# Antibody mutations at the surface of a Nostoc prepilin-type protein

The antibody in this study covers a patch of beta strands, flanking loops and a little helix on a prepilin-type N-terminal cleavage/methylation domain-containing protein from Nostoc. Aromatic and aliphatic side chains share this surface with several lysines.

Target sequence: MSCKAFQALGTSTASSFNQAQQSYYLNHERFSTSLSELQTNIEPKMGKYNFFVKTINSPKKHEITYFYAVSSLSGLKSYVSAVAVIPDVNSKNNDILTITITCETNSPSQNKPTDPQIKNTDLSCGKEQFEIKH

Starting antibody Fv: VH: EVQLVQSGAEVKKPGESLKISCKGSGYTFTDYNIGWVRQMPGKGLEWMGDIDPDDSDTYYSEKFKVQVTISADKSISTAYLQWSSLKASDTAMYYCAREDPGEDGRAMYWGQGTLVTVSS VL: DIVMTQTPLSLSVTPGQPASISCRSSQSLGAELQIQMLHWYLQKPGQSPQLLIYEAMFRHEGVPDRFSGSGSGTDFTLKISRVEAEDVGVYYCMQTLQRPFTFGQGTKVEIK

Modelled complex:
């Protein structure tokens, strides 16, 4: 089951990235801009995936960071995950929350998946993708 | 369905003013920056600057900073490039392009170009 | 400003043969693991530029798979595995890491 094993590695790596970025944000009040700054065992190329990071620290919109697991094979699905900051509206201490999403492409793809969208306090997957629950 | 439609070609004399336009449609105009790119006859592409049409925050490449004014009117989904006093060296093709903020400023959509000819 | 340098500036190719265009930046456009802020455009004769490759390696929708991009940091390459007549035009690399955004000088590709 090499395809299922590679795809499972892609999804577990995205989950590890999300958790590492959530922890990073709590300690630094920003998302990391690179995998090397996170305390993870994520390698740049693992199995049949190339991994990438993009971080947006925009004061006009939500602070958000993305992880991409882009397939190097035509038969594998690709993944994108995001971690975003939202306000904790139930807190009187100006607390924040981080929310996450992990998305899988509907079909095998070697293209970078479209970024997840944030609207109000909700994340959603881009076109031709679906959310993976944990 | 996303389109950027530019105003038509212009033939001008040195010293005249000019304002050319770029109208966006098929998307929420204020969600994306509009960049301007110059191409002199037989030459390459030069990025001139861009504008965030939501708040009119504008950036100019240093070469163009005092040469042109970039503006936008979000009520009619239109960006502008203007000169107060044209020079013969302003003869060029001018493109507008929509910069994708979520995809690192790349331009997927370009206007058709406006040819500006400045001659005596 | 980040200076983008393309080589060669002109390329004459027999149809069906490969072509390769180099683009070098004066600064890193991303670490190896980061998204590379480098894009490739083709301007066919008489047309507006069109996006071919974004973020160094990803093909834009509808771009044939004979086009590929590679590289990271300061060195980037666009390859056409078999040049066709419709590939004639000028190819530009462009960085969007920081303002001002900058283009390479362009590489004119012709069929001989």
């Amino acid at each position: 089951m090499s395809c299922k094993a590679f795809q499972a590695l892609g999804t577990s790596t995205a989950s590890s990235f999300n958790q590492a970025q959530q922890s990073y944000y709590l300690n630094h009040e920003r998302f990391s801009t690179s995998l090397s700054e996170l305390q993870t065992n994520i390698e740049p190329k693992m199995g049949k995936y190339n991994f990438f990071v993009k971080t947006i620290n925009s004061p006009k919109k939500h602070e958000i960071t993305y992880f991409y697991a882009v397939s190097s094979l035509s038969g594998l699905k690709s993944y994108v995950s995001a971690v975003a900051v939202i306000p904790d509206v139930n807190s009187k201490n100006n607390d924040i929350l981080t929310i996450t999403i992990t998305c899988e492409t509907n079909s095998p793809s070697q293209n970078k998946p479209t970024d997840p969208q944030i609207k109000n306090t909700d994340l959603s997957c881009g076109k031709e993708q679906f959310e993976i629950k944990h | 369905e996303v389109q950027l439609v530019q105003s038509g070609a212009e033939v001008k004399k040195p010293g005249e003013s000019l304002k050319i336009s770029c109208k966006g449609s098929g998307y929420t105009f204020t969600d994306y920056n509009i960049g301007w790119v110059r191409q002199m006859p037989g030459k390459g592409l030069e990025w001139m600057g861009d504008i965030d049409p939501d708040d009119s925050d504008t950036y100019y490449s240093e070469k163009f900073k005092v040469q042109v004014t970039i503006s936008a009117d979000k009520s009619i989904s239109t960006a502008y490039l203007q000169w107060s006093s044209l020079k013969a060296s302003d003869t060029a093709m001018y493109y507008c392009a929509r910069e994708d903020p979520g995809e690192d400023g790349r331009a997927m959509y370009w206007g058709q170009g406006t040819l500006v000819t400045v001659s005596s | 400003d980040i200076v983008m340098t393309q080589t060669p500036l002109s390329l004459s190719v027999t149809p069906g043969q490969p072509a390769s265009i180099s683009c070098r930046s004066s600064q890193s456009l991303g670490a190896e693991l980061q998204i590379q802020m480098l894009h490739w455009y083709l301007q066919k004769p008489g047309q507006s530029p069109q996006l071919l490759i974004y973020e160094a390696m990803f093909r834009h929708e509808g771009v044939p798979d004979r086009f590929s991009g590679s590289g990271s940091g300061t060195d980037f390459t666009l390859k056409i595995s078999r040049v066709e007549a419709e590939d004639v035009g000028v190819y530009y690399c462009m960085q969007t890491l920081q303002r001002p955004f900058t283009f390479g000088q362009g590489t004119k590709v012709e069929i001989k």

All structures and outcomes here are computational predictions, untested in the laboratory. Numbering is sequential along each chain, with binder residues marked VH or VL.

At the start, VL loops lie against target F52 and its neighbors, while VH aspartates pair with target K60. Each mutant is made from, and compared with, the best design so far, called the working design. Mutations are carried forward only where stated.

## VL: F to L at position 58

VL F58, in CDR-L2, rests against target F52, V70 and K112. With leucine in its place, the mutant scores far below the working design. No reliable pose emerges, but a shorter, branched side chain may be unable to span this patch.

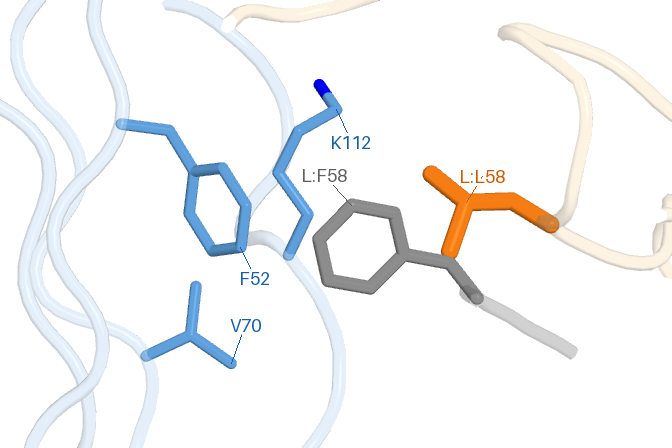
VL F to L at position 58 beside target F52, V70 and K112, with the old side chain gray, the new one orange and target residues blue. Here and below, any dashes link polar atoms that lie close in one sampled model; the text follows the consensus of the predictions, so the two can differ.

## VH: D to T at position 31

Threonine replaces VH D31, a CDR-H1 residue that only grazes target K61. The ranking is essentially unchanged. Threonine finds no lasting contact, suggesting that the original touch contributes little.

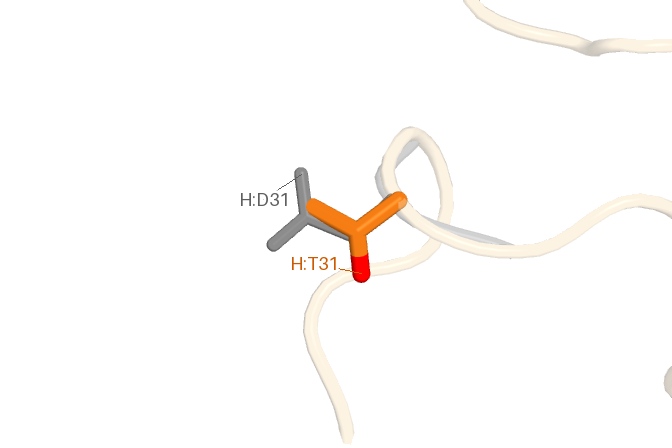
VH D to T at position 31, with no target residue near enough to draw.

## VL: L to M at position 33

In CDR-L1, VL L33 touches target L35 and P44 and shares a backbone hydrogen bond with target V53. Methionine makes the modelled interaction stronger and enters the working design. It preserves these contacts and adds target F51, probably because its longer, flexible chain reaches farther into the nonpolar patch.

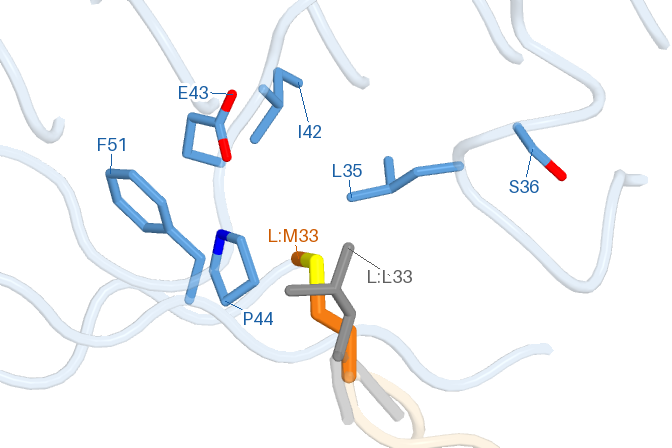
VL L to M at position 33, with target residues including L35, P44 and F51.

## VL: Y to A at position 54 and E to R at position 55

The framework residue VL Y54 brushes target K112, and VL E55 forms a salt bridge with the same lysine. Changed to alanine and arginine, they give a mutant that ranks far lower and cannot be placed with confidence. Charge repulsion and loss of the ring's support for the loop are both plausible, but the pair does not separate them.

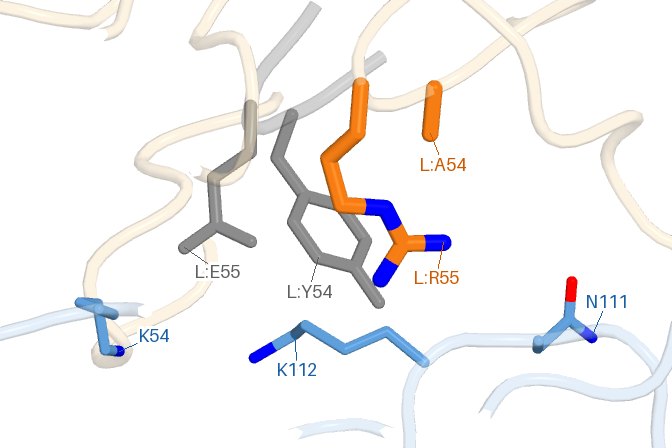
VL Y to A at position 54 and E to R at position 55, with target K54, N111 and K112.

## VH: N to D at position 33

VH N33 has no consistent partner on the target. An aspartate here scores about level with the working design. It too lacks a partner, and a contact gained between VL M37 and target K54 brings no evident benefit.

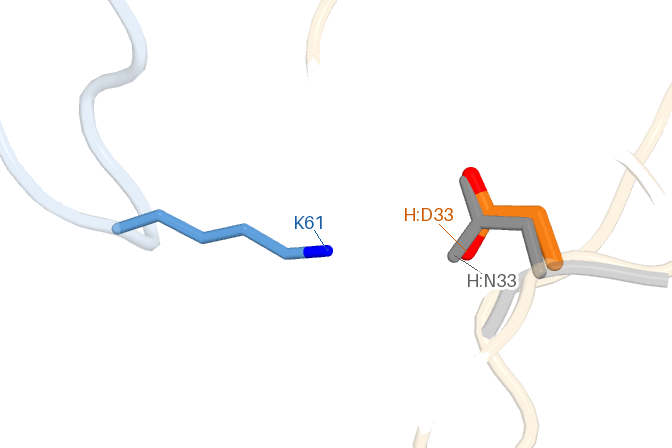
VH N to D at position 33, near target K61.

## VL: M to Y at position 33 and I to M at position 35

VL M33 meets target L35, P44 and F51, while VL I35 now lies against target F52, K54, Y68 and K112. With tyrosine and methionine in their respective places, the modelled interaction gets much weaker. Both keep their backbone hydrogen bonds to target V53, and methionine retains isoleucine's partners, but tyrosine misses F51. A poorer fit at either position could be responsible; the contacts alone hardly explain so large a drop.

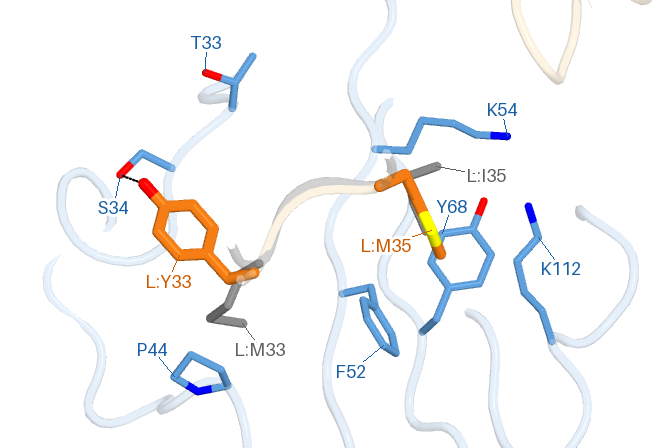
VL M to Y at position 33 and I to M at position 35, with target residues including P44, F52 and Y68.

## VH: E to A at position 103

Alanine replaces VH E103, a CDR-H3 residue with no persistent target contact at this stage. The mutant ranks alongside the working design. Alanine is equally unengaged, so the carboxylate appears dispensable.

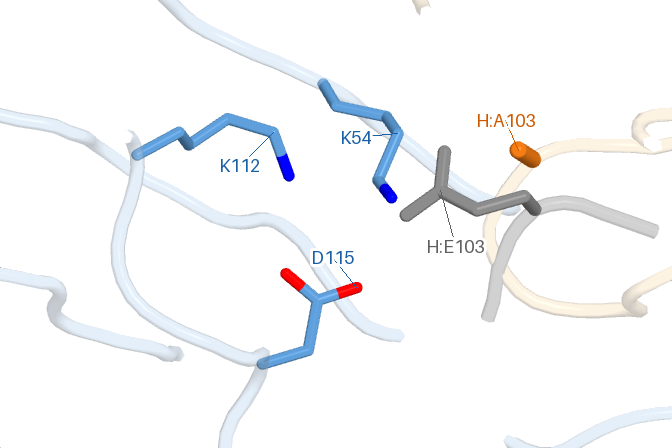
VH E to A at position 103, with target K54, K112 and D115.

## VL: I to D at position 35

VL I35 sits among the rings of target F52 and Y68 and the side chains of target K54 and K112. The aspartate mutant scores far below the working design and has no dependable pose. Despite the nearby lysines, burying a charge against aromatic rings probably costs too much in lost hydration.

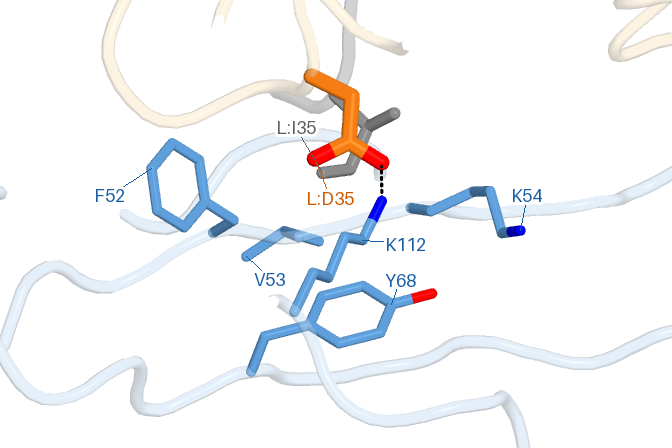
VL I to D at position 35, with target F52, V53, K54, Y68 and K112.

## VL: I to W at position 35

The same isoleucine, whose backbone pairs with target V53, becomes tryptophan. This mutant ranks lower. The side-chain partners remain, but the backbone hydrogen bond disappears and VL F58 loses touch with target F52. The bulky indole seems to push the loop off the target strand.

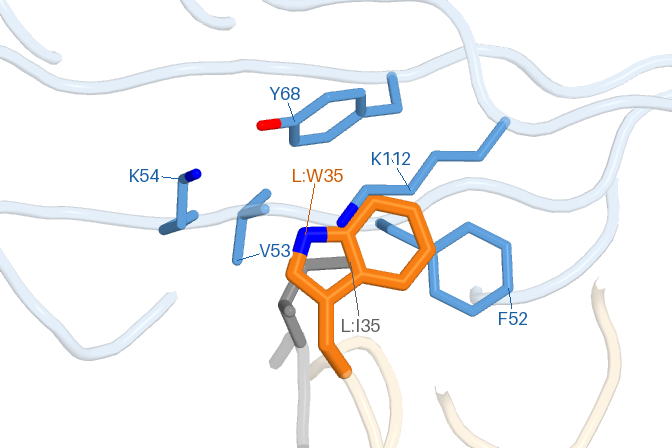
VL I to W at position 35, among target F52, V53, K54, Y68 and K112.

## VL: M to R at position 33

Arginine takes the place of VL M33 and its contacts with target L35, P44 and F51. The modelled interaction weakens. Of those partners only P44 remains, although the backbone bond to target V53 survives. A charged tip is presumably ill suited to the nonpolar spot that methionine fills.

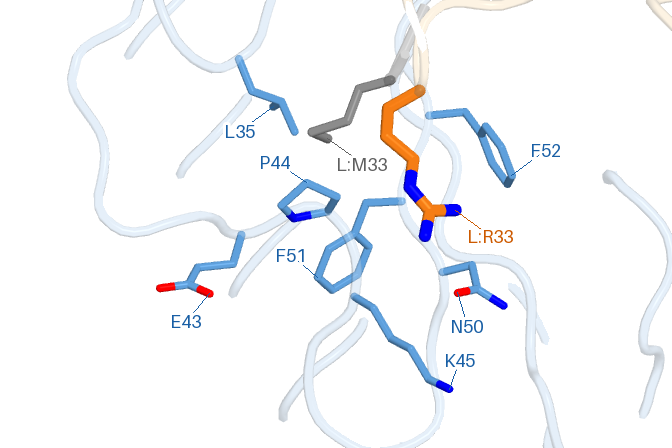
VL M to R at position 33, with target residues including L35, P44 and F51.

## VL: F to M at position 58

In the working design, VL F58 leans on target F52 and K112. Methionine leaves the ranking about where it was. It keeps K112 and trades F52 for target N111, while VL M37 picks up target K54. A flexible nonpolar chain can apparently stand in for the ring.

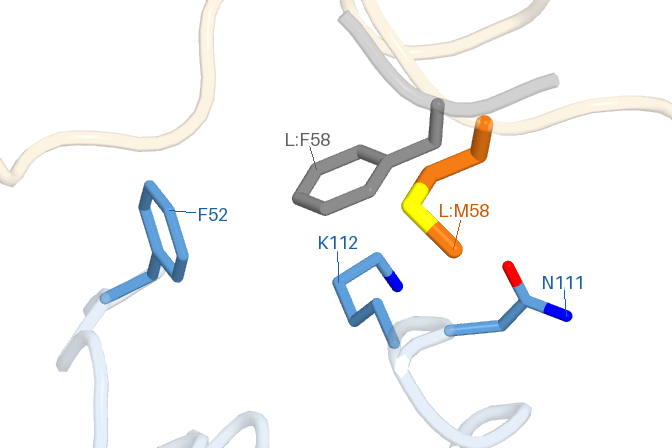
VL F to M at position 58, with target F52, N111 and K112.

## VH: D to E at position 57; VL: E to S at position 55

VH D57 lies against target K60 and forms a salt bridge with it, while VL E55 pairs with target K112. With glutamate and serine respectively, the mutant scores much the same. Glutamate keeps the K60 bridge, serine scarcely reaches K112, and VL F58 gains target N111. The K112 bridge thus seems inessential, though the other changes could mask its loss.

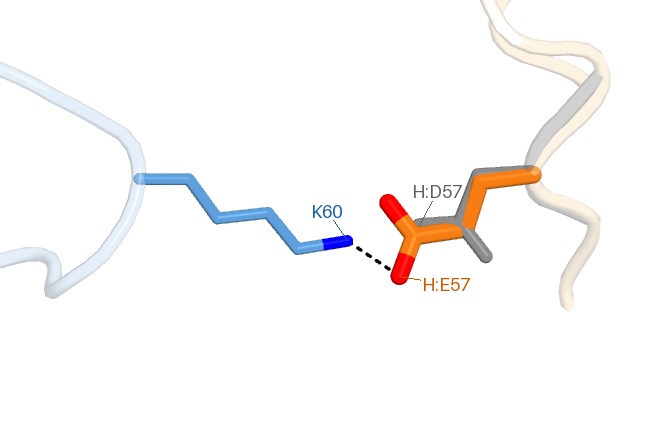
VH D to E at position 57 beside target K60, with the old binder laid onto the new pose.

## VL: F to Y at position 58

This mutation adds a hydroxyl to the VL ring that contacts target F52 and K112. The mutant ranks lower. Tyrosine keeps only K112, and VL E55 comes close to the like charge of target D115, although VH D31 gains a salt bridge to target K119. The polar hydroxyl may displace the ring and shift the pose.

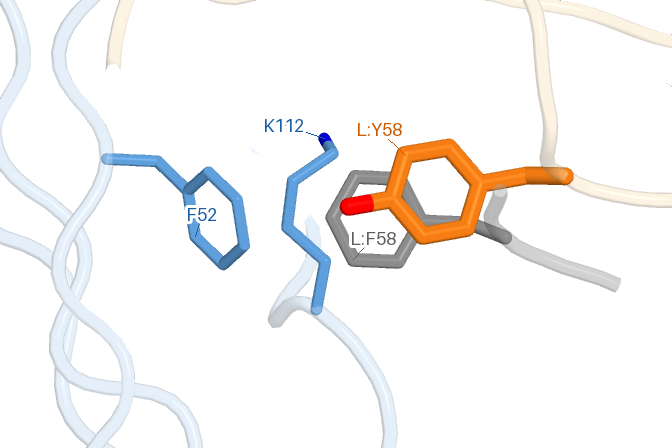
VL F to Y at position 58, with target F52 and K112.

## VL: F to W at position 58

Tryptophan now replaces VL F58 beside target F52 and K112. It scores above the working design and is carried forward. The indole holds both partners and extends to target V70 and N111, while VL M37 meets target K54. Broader coverage by a largely nonpolar ring is the likely advantage.

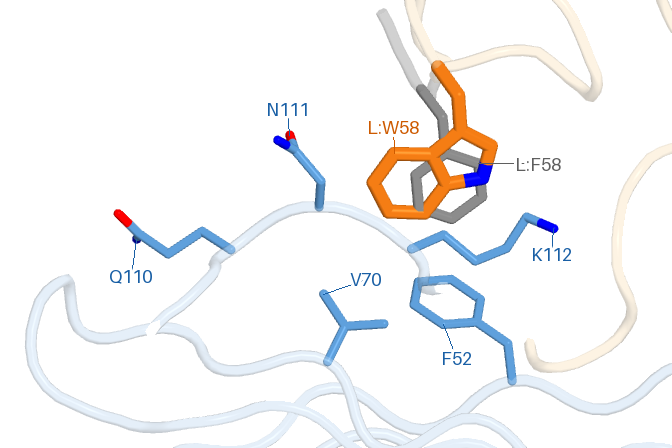
VL F to W at position 58, with target F52, V70, Q110, N111 and K112.

## VL: Q to S at position 34

VL Q34, in CDR-L1, hydrogen-bonds to the backbone of target T33. Shortening it to serine makes the modelled interaction weaker. Serine still bonds to T33, but VL E32 loses contact with target P44. Perhaps the loop has to move for the shorter side chain to reach.

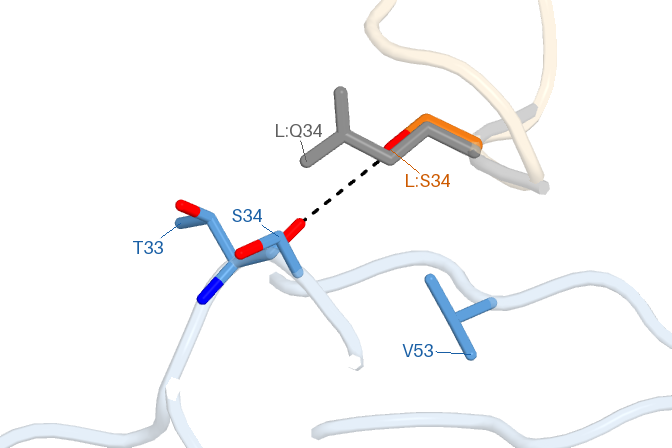
VL Q to S at position 34, with target T33, S34 and V53.

## VH: E to S at position 103 and D to P at position 104

VH E103 now touches target K61, whereas VH D104 has no regular partner. The mutant with serine and proline ranks higher, and both mutations join the working design. Neither new residue holds a target contact, but the backbone of VH G102 gains a hydrogen bond to target K54. Proline may favor a loop shape that presents this backbone, although neither mutation is tested alone.

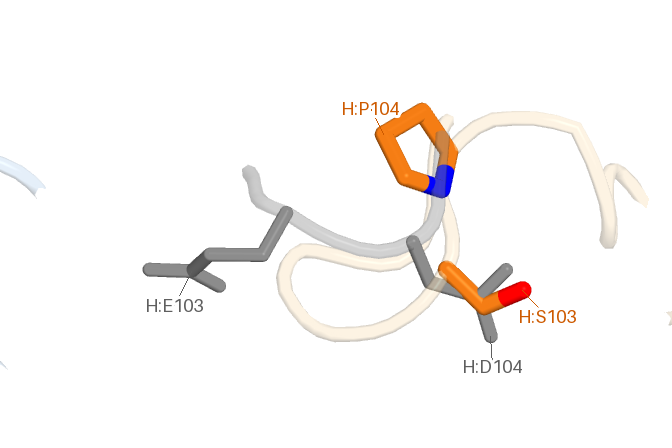
VH E to S at position 103 and D to P at position 104, with the old binder laid onto the new pose and no target residue near enough to draw.

## VL: M to D at position 37 and M to F at position 57

VL M37 contacts target K54, and VL M57 contacts target F52. With aspartate and phenylalanine substituted, the mutant scores far below the working design. Phenylalanine still meets F52, but aspartate makes no stable contact. VL I35 also loses target K112, and VL W58 loses target N111. Lost packing at position 37, crowding at position 57, or both may unsettle the neighboring residues.

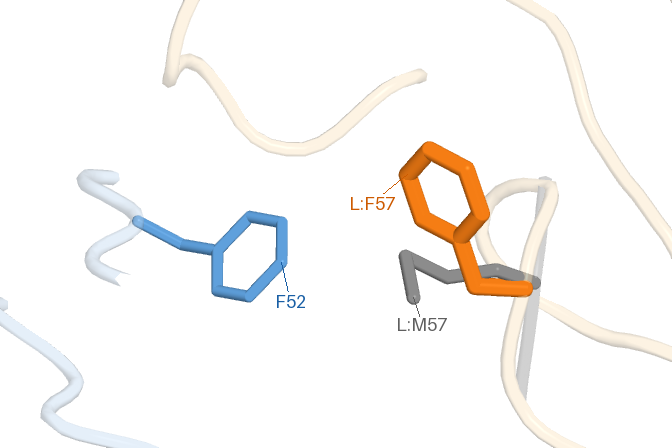
VL M to F at position 57, beside target F52.

## The best design

The best design ranks far higher than the start. In VL it carries L to M at position 33 and F to W at position 58; in VH, E to S at position 103 and D to P at position 104.

Final sequences: VH: EVQLVQSGAEVKKPGESLKISCKGSGYTFTDYNIGWVRQMPGKGLEWMGDIDPDDSDTYYSEKFKVQVTISADKSISTAYLQWSSLKASDTAMYYCAREDPGSPGRAMYWGQGTLVTVSS VL: DIVMTQTPLSLSVTPGQPASISCRSSQSLGAEMQIQMLHWYLQKPGQSPQLLIYEAMWRHEGVPDRFSGSGSGTDFTLKISRVEAEDVGVYYCMQTLQRPFTFGQGTKVEIK

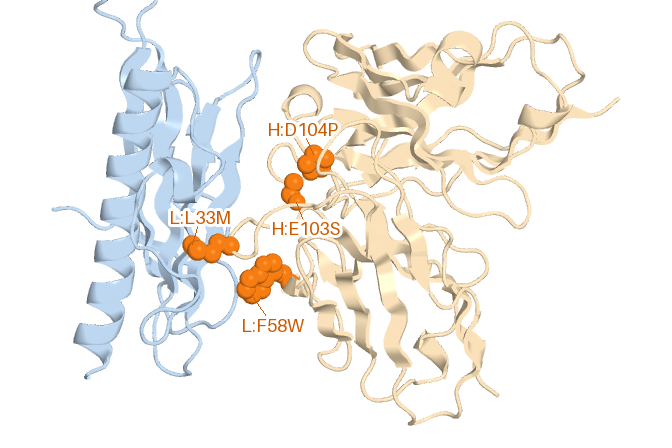
The whole final complex, with the target pale blue, the binder pale orange and side chains that differ from the start as orange spheres.

## What this target wants from a binder

The predictions favor a CDR-L1 whose backbone pairs with target V53 through VL positions 33 and 35. Flexible, nonpolar methionine suits the first, reaching target L35, P44 and F51, and compact isoleucine suits the second, against target F52 and Y68. Between them, glutamine is preferred to serine. At VL position 58, tryptophan ranks highest, with phenylalanine and methionine next.

Around this core, the favored design meets the target's lysines. VH D52, D55 and D57 pair with target K60, VL E55 pairs with target K54 and K112, and the VH G102 backbone bonds to K54. The individual worth of these contacts is less certain.

The predictions discourage arginine at VL position 33, aspartate or tryptophan at VL position 35, and leucine or tyrosine at VL position 58. Paired mutations also argue for keeping VL M37 and M57, and against removing the VL Y54 ring while reversing the charge of VL E55. Although lysines surround the core, what scores best within it is a nonpolar side chain of fitting shape.